User: The target is flagellar protein FlaC from Thermococci.

Target sequence: MSFDYLKNKFKKKNSQKHIEGSIDDVIFDAQEGEASQANEEKIEELEEKLNNTMAQLSEVENEIPRIKMGIDTLKSQIQEIRGDIDSLDKTIKDVMMLYEVVSEEINPFKDTRGNNPILSEIQELKEAIEELKTEIAQIKADLKLISTRGVDLDSLIYDVLSEGYE

Starting minibinder: GVSERDIEAFKKQLAKISRAIEKQEKLIERAEKKAKSTKDPKERKLYELLLELAQEVKKITARLASNLEQIIEALER

In silico complex, binder last:
């Protein structure tokens, strides 16, 4: 009562396939060789239905609280700001080079003969740029942590769709 | 999955950025005053370049503050 019982029980499960059982039947038949061509056609149909279902779920996802969508949009805007900061960093280096070229004509008339107040202001601006880089890095790290918790929704959708293939 | 602790952390960052803007505004004011009062044309040009750069830094810092406010608003809803 071991192997024949299991075969009959497995056949009963296939016979009870209403909606939920049809994907199991496709996977089972794909393991049996010549039926693989018929299973491949059914797999292609299921893939098309899956794609249509995923499009519908994408529409439902658009109705999900805007927190996740707002965060993703703001991540893109933060990356643009990082690019702008990198451009400013290059520009301030160019200004430092211009200062070096011009400083000899300005430098002899410094208030203290060896200090140029412009250099102090340029250094303060460089510090402001470095502070921006630090704050952006912190914001990106915090957004990454929040995105990890937002993955639960994406994982739920994936799990629902993949139950039909398991 | 957003906690009140996450929102508070972003609010603290916003406060830091607002204070950075205040420092940048003071730098802009100094550069503008020097650019108007400096007689040497080459020294005046350097202060004008510094002023322009400081204004761009403030503009970008303000964009970051605005984005951070939007993050906080999105997380609170």
């Amino acid at each position: 009562m071991s192997f024949d019982y299991l075969k009959n029980k497995f056949k009963k499960k296939n016979s009870q396939k209403h909606i939920e059982g049809s994907i199991d039947d496709v996977i089972f038949d794909a393991q049996e060789g010549e039926a693989s061509q018929a299973n491949e056609e059914k797999i292609e149909e299921l893939e098309e239905k899956l794609n249509n279902t995923m499009a519908q779920l994408s529409e439902v996802e658009n109705e999900i609280p805007r927190i996740k969508m707002g965060i993703d949009t703001l991540k893109s805007q933060i990356q643009e700001i990082r690019g702008d900061i990198d451009s400013l960093d290059k520009t301030i280096k160019d200004v430092m080079m211009l200062y070096e070229v011009v400083s000899e004509e300005i430098n002899p008339f410094k208030d203290t003969r060896g200090n140029n107040p412009i250099l102090s202001e340029i250094q303060e601006l460089k510090e402001a740029i470095e502070e921006l880089k630090t704050e952006i890095a912190q914001i990106k790290a915090d957004l990454k942590l929040i995105s990890t918790r937002g993955v639960d929704l994406d994982s739920l959708i994936y799990d629902v769709l993949s139950e039909g293939y398991e | 999955g957003v906690s009140e602790r996450d929102i508070e952390a972003f609010k603290k960052q916003l406060a830091k950025i607002s204070r950075a803007i205040e420092k940048q505004e003071k730098l802009i004011e100094r550069a503008e005053k020097k650019a108007k009062s400096t007689k040497d044309p080459k020294e005046r040009k350097l202060y004008e370049l510094l002023l322009e750069l400081a204004q761009e830094v403030k503009k970008i810092t303000a964009r970051l503050a605005s984005n951070l406010e939007q993050i906080i608003e999105a997380l609170e809803r």

All structures and binding outcomes here are computed predictions, not measurements.

The binder's Gln13, in helix 1, rests against the target's Gln138. Should Gln13 to Arg be avoided?

Advisor: Not necessarily; it's predicted to be neutral, so Gln13 stays. Arginine forms salt bridges with the target's Glu135 and Asp142, hydrogen-bonds to Gln138 and touches Ile139. The contacts don't explain why this brings no gain.

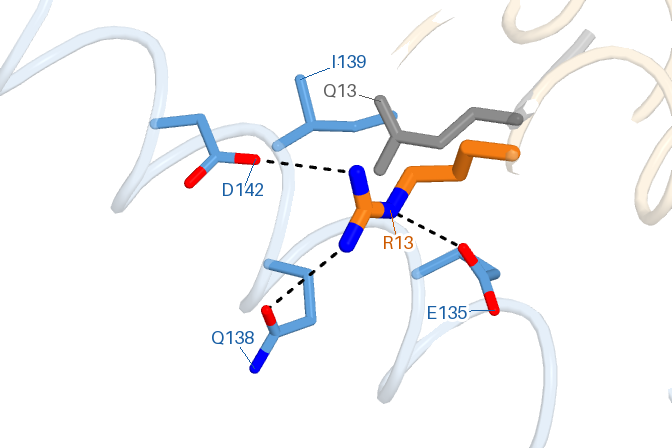
Gln13 to Arg near Glu135, Gln138, Ile139 and Asp142, with the old side chain gray, the new one orange and target residues blue. Here and below, any dashes link polar atoms that lie close in one sampled model; the text goes by what most predictions agree on, which may be fewer bonds.

User: In helix 2, Arg63 touches the target's Ile81 and forms a salt bridge with Asp84. Does Arg63 to Lys sacrifice binding strength?

Advisor: No, predicted strength is preserved. Lysine keeps Ile81 but loses the salt bridge, perhaps offset by a new hydrogen bond from the binder's Asn67 to the target's Gln77. Arg63 stays.

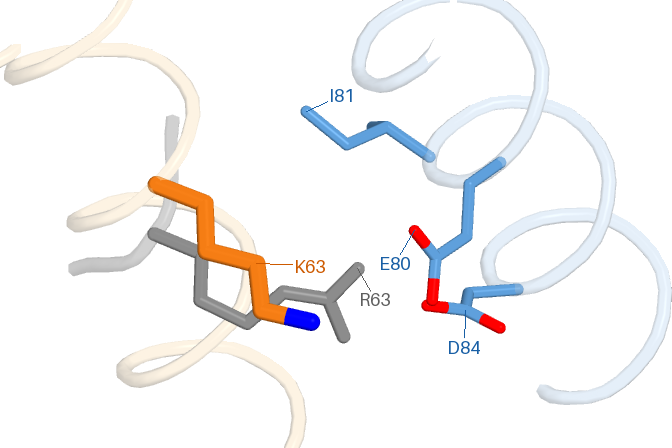
Arg63 to Lys beside the target's Glu80, Ile81 and Asp84.

User: Further along, Gln70 meets the target's Leu74. Does Gln70 to Val favour binding or disfavour it?

Advisor: Neither, the prediction suggests. Valine contacts the target's Val160 and Leu161 instead, apparently an even trade of hydrophobic partners. The mutation isn't kept.

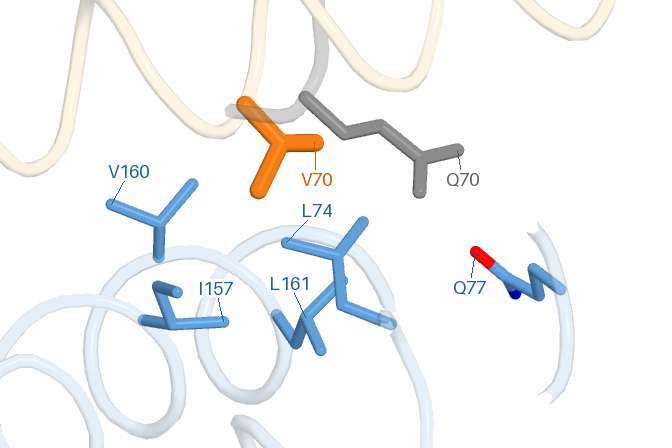
Gln70 to Val with the target's Leu74, Val160 and Leu161.

User: Ile17, in helix 1, lies against the target's Glu135. Is it correct to say that the Ile17 to Val variant outperforms the best design so far?

Advisor: Incorrect; predicted performance is on par, and Ile17 remains. The shorter valine only grazes Glu135, suggesting that this contact contributes little.

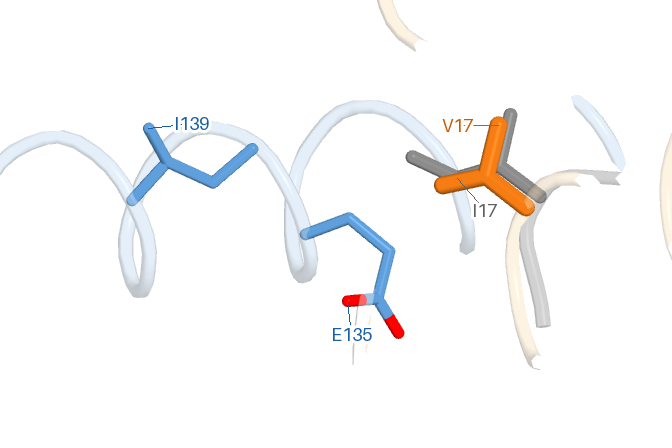
Ile17 to Val near the target's Glu135 and Ile139.

User: Tyr47, in helix 2, leans on the target's Ile118. Should Tyr47 to Phe be avoided?

Advisor: Yes, predicted binding drops sharply, so Tyr47 stays. The binder shifts on the target, and the ring leaves Ile118 for Glu121, Ile122 and Leu125. Without its hydroxyl, the ring may prefer a more buried spot, at the expense of the overall fit.

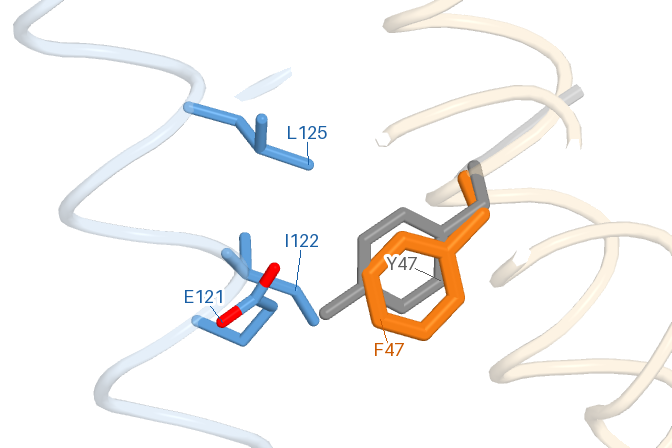
Tyr47 to Phe by the target's Glu121, Ile122 and Leu125, with the old binder overlaid on the new pose.

User: At that same contact with the target's Ile118, does Tyr47 to Trp sacrifice binding strength?

Advisor: No, modelled strength is preserved. Tryptophan holds Ile118 and adds the target's Pro117 and Glu121. Like tyrosine, it is an aromatic with a polar group, which may suit this site. With no gain, Tyr47 remains.

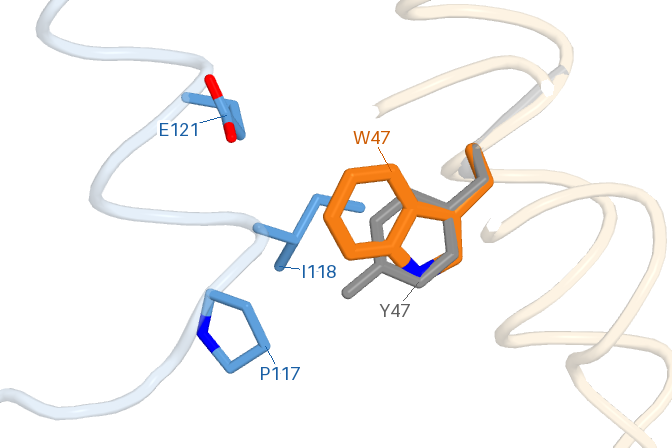
Tyr47 to Trp, overlaid on the new pose, by the target's Pro117, Ile118 and Glu121.

User: Glu56, midway along helix 2, just brushes the target's Leu88. Does Glu56 to Met favour binding or disfavour it?

Advisor: Neither, as modelled. Methionine sits more fully against Leu88, but that extra hydrophobic contact seems too minor to matter. Glu56 stays.

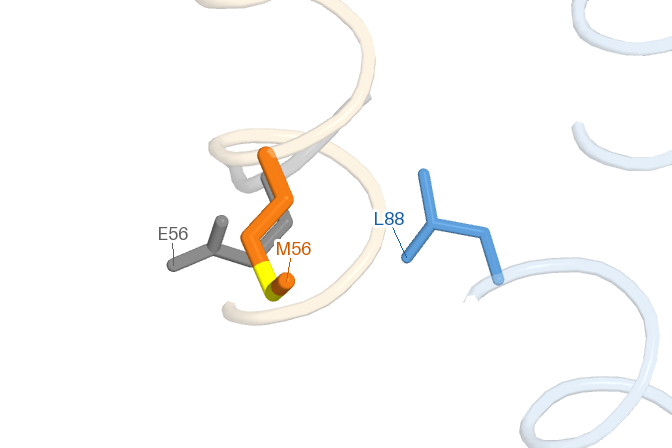
Glu56 to Met beside the target's Leu88.

User: Nearby, Leu53 nestles among the target's Thr91, Ile92, Val95 and Leu125. Is it correct that Leu53 to Val outperforms the best design so far?

Advisor: Incorrect; computed binding is on par, so Leu53 stays. Valine retains only Leu125, while the binder's Glu43 gains contact with the target's Ile118. The long interface may be able to absorb one shortened side chain.

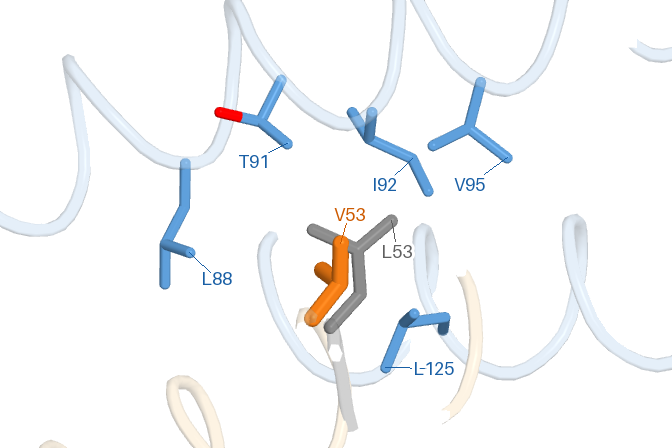
Leu53 to Val among the target's Thr91, Ile92, Val95 and Leu125.

User: Glu43, early in helix 2, hardly reaches the target's Ile106. Should Glu43 to Tyr be avoided?

Advisor: Yes, predicted binding drops, and Glu43 stays. Tyrosine contacts the target's Val102, Ile106, Ile118 and Leu119 and hydrogen-bonds to Asn116. However, the binder moves, separating its Phe10 from the target's Asp142 and its Leu27 from Leu125. Accommodating the ring may cost more than its contacts return.

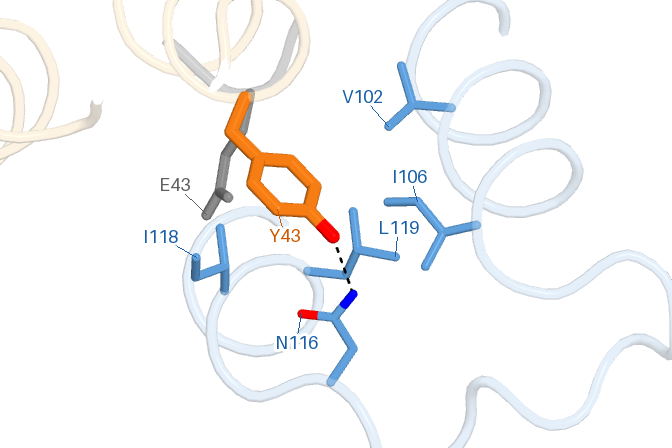
Glu43 to Tyr, overlaid on the new pose, among the target's Val102, Ile106, Asn116, Ile118 and Leu119.

User: Back at Gln13, which rests on the target's Gln138, does Gln13 to His sacrifice binding strength?

Advisor: No, predicted strength improves, making this the best design so far. Histidine hydrogen-bonds to the target's Glu135 and Asp142 and lies against Gln138 and Ile139. Arginine reaches the same partners without benefit, so the advantage may come from a compact ring that has less flexibility to lose on binding.

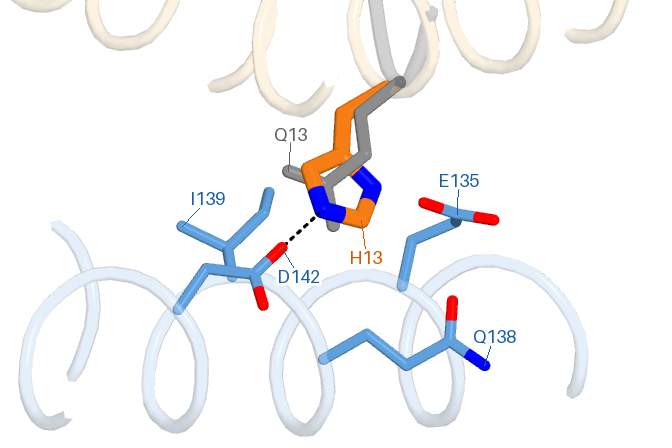
Gln13 to His, overlaid on the new pose, near the target's Glu135, Gln138, Ile139 and Asp142.

User: Leu68, in helix 2, touches the target's Ile139. With His13 carried forward, does Leu68 to Val favour binding or disfavour it?

Advisor: Neither, it seems from the prediction. Valine still reaches Ile139, probably doing much the same hydrophobic job. Leu68 stays.

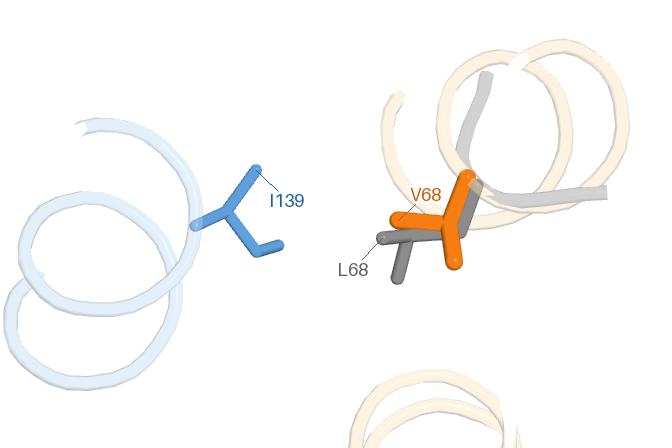
Leu68 to Val beside the target's Ile139.

User: Leu46, in helix 2, sits among the target's Leu98, Tyr99, Val102 and Ile118. Is it correct that Leu46 to Phe outperforms the best design so far?

Advisor: Correct; it's predicted to bind better, and Phe46 is carried forward with His13. The ring keeps those partners and adds the target's Val95, probably filling this hydrophobic patch more completely. The binder also shifts, and its Asn67 gains a hydrogen bond to the target's Gln77 and contact with Ile78, which may contribute.

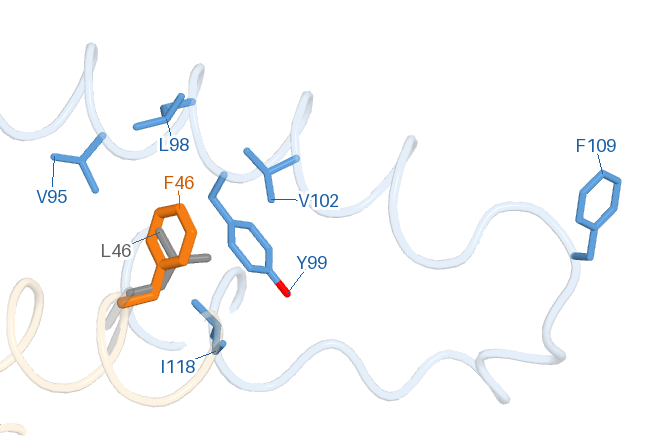
Leu46 to Phe among the target's Val95, Leu98, Tyr99, Val102 and Ile118.

User: One turn along, Leu50 contacts the target's Glu121, Ile122 and Leu125. Should Leu50 to His be avoided?

Advisor: Yes, modelled binding drops, so Leu50 stays. Histidine has the same neighbours, which points to chemistry: its polar ring probably sheds water beside Ile122 and Leu125 without gaining a hydrogen bond in return.

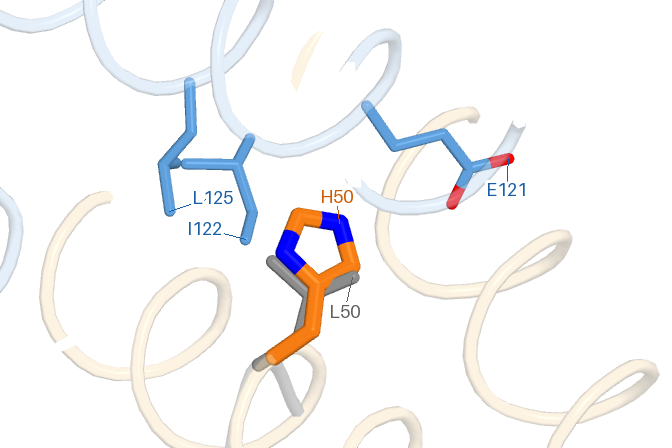
Leu50 to His by the target's Glu121, Ile122 and Leu125.

User: Lys16, in helix 1, lies along the target's Glu135. Does Lys16 to Arg sacrifice binding strength?

Advisor: No, computed strength is preserved. Arginine adds a salt bridge to Glu135, but the binder's Asn67, Gln70 and Ile71 lose hydrophobic partners, possibly cancelling the benefit. Lys16 remains.

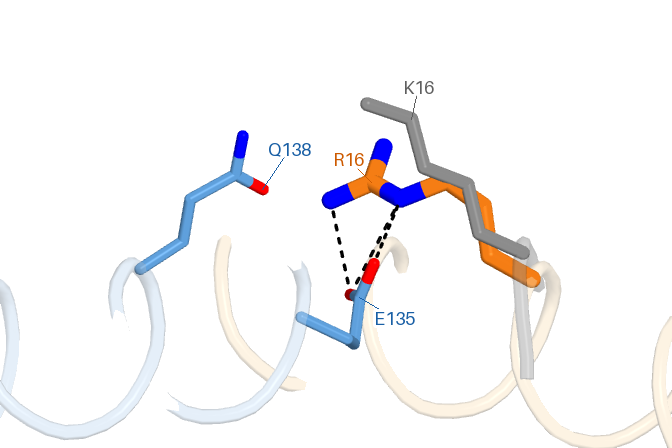
Lys16 to Arg near the target's Glu135 and Gln138.

User: The binder's Glu43 now rests on the target's Ile118. Does Glu43 to Phe favour binding or disfavour it?

Advisor: Disfavours it, according to the prediction, so Glu43 stays. The ring contacts the target's Tyr99 instead, and the binder's Asn67 parts from the target's Ile78. Together with the tyrosine variant, this suggests that aromatic bulk fits poorly here, or that glutamate's charge is useful.

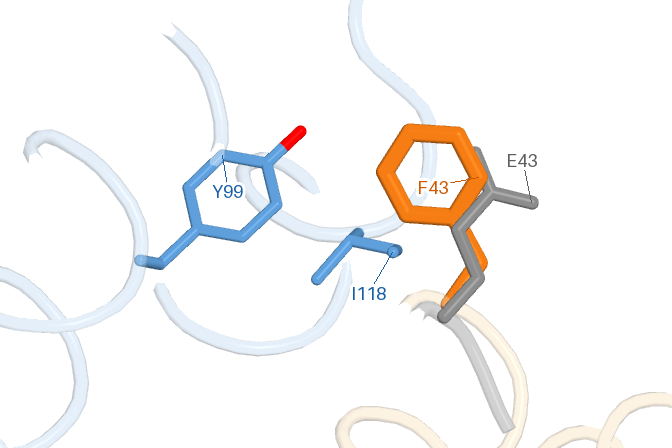
Glu43 to Phe near the target's Tyr99 and Ile118.

User: Which design comes out best overall?

Advisor: The one carrying Gln13 to His and Leu46 to Phe. It is predicted to bind better than the start, and its interface is modelled with confidence.

Final sequence: GVSERDIEAFKKHLAKISRAIEKQEKLIERAEKKAKSTKDPKERKFYELLLELAQEVKKITARLASNLEQIIEALER

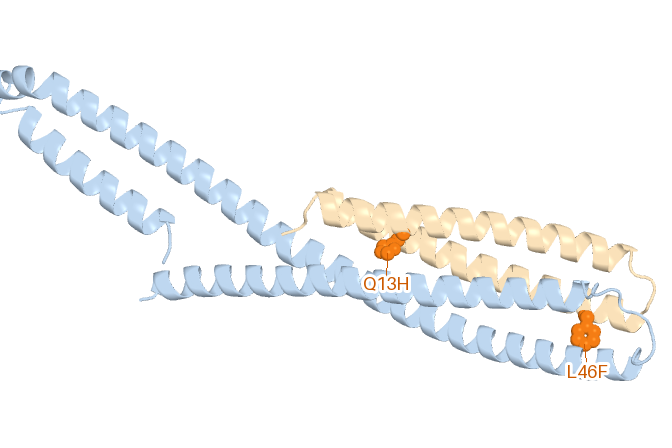
The final complex, with the target pale blue, the binder pale orange and the changed side chains as orange spheres.

User: What does this target want from a binder?

Advisor: The predictions favour a long hydrophobic face laid against FlaC's helices. The binder's helix 2 supplies most of it through Phe46, Leu50, Leu53, Val57, Ile60, Leu64 and Ile71, joined by Phe10 from helix 1. Salt bridges accompany it, from the binder's Asp6 to the target's Arg149, Arg30 to Glu121 and Glu124, and Arg63 to Asp84, though the last appears dispensable. Many of these positions are never varied, so their roles rest on modelled contacts alone.

On the binder, the predictions favour histidine at 13 to bridge the target's Glu135 and Asp142, phenylalanine at 46 to fill the hydrophobic patch, nonpolar leucine at 50, and tyrosine or tryptophan at 47. Valine is tolerated individually at 17, 53, 68 and 70. They disfavour phenylalanine at 47 most strongly, and also histidine at 50 and tyrosine or phenylalanine at 43. Extra contacts or salt bridges alone don't ensure better predicted binding, so each mutation needs judging across the whole interface.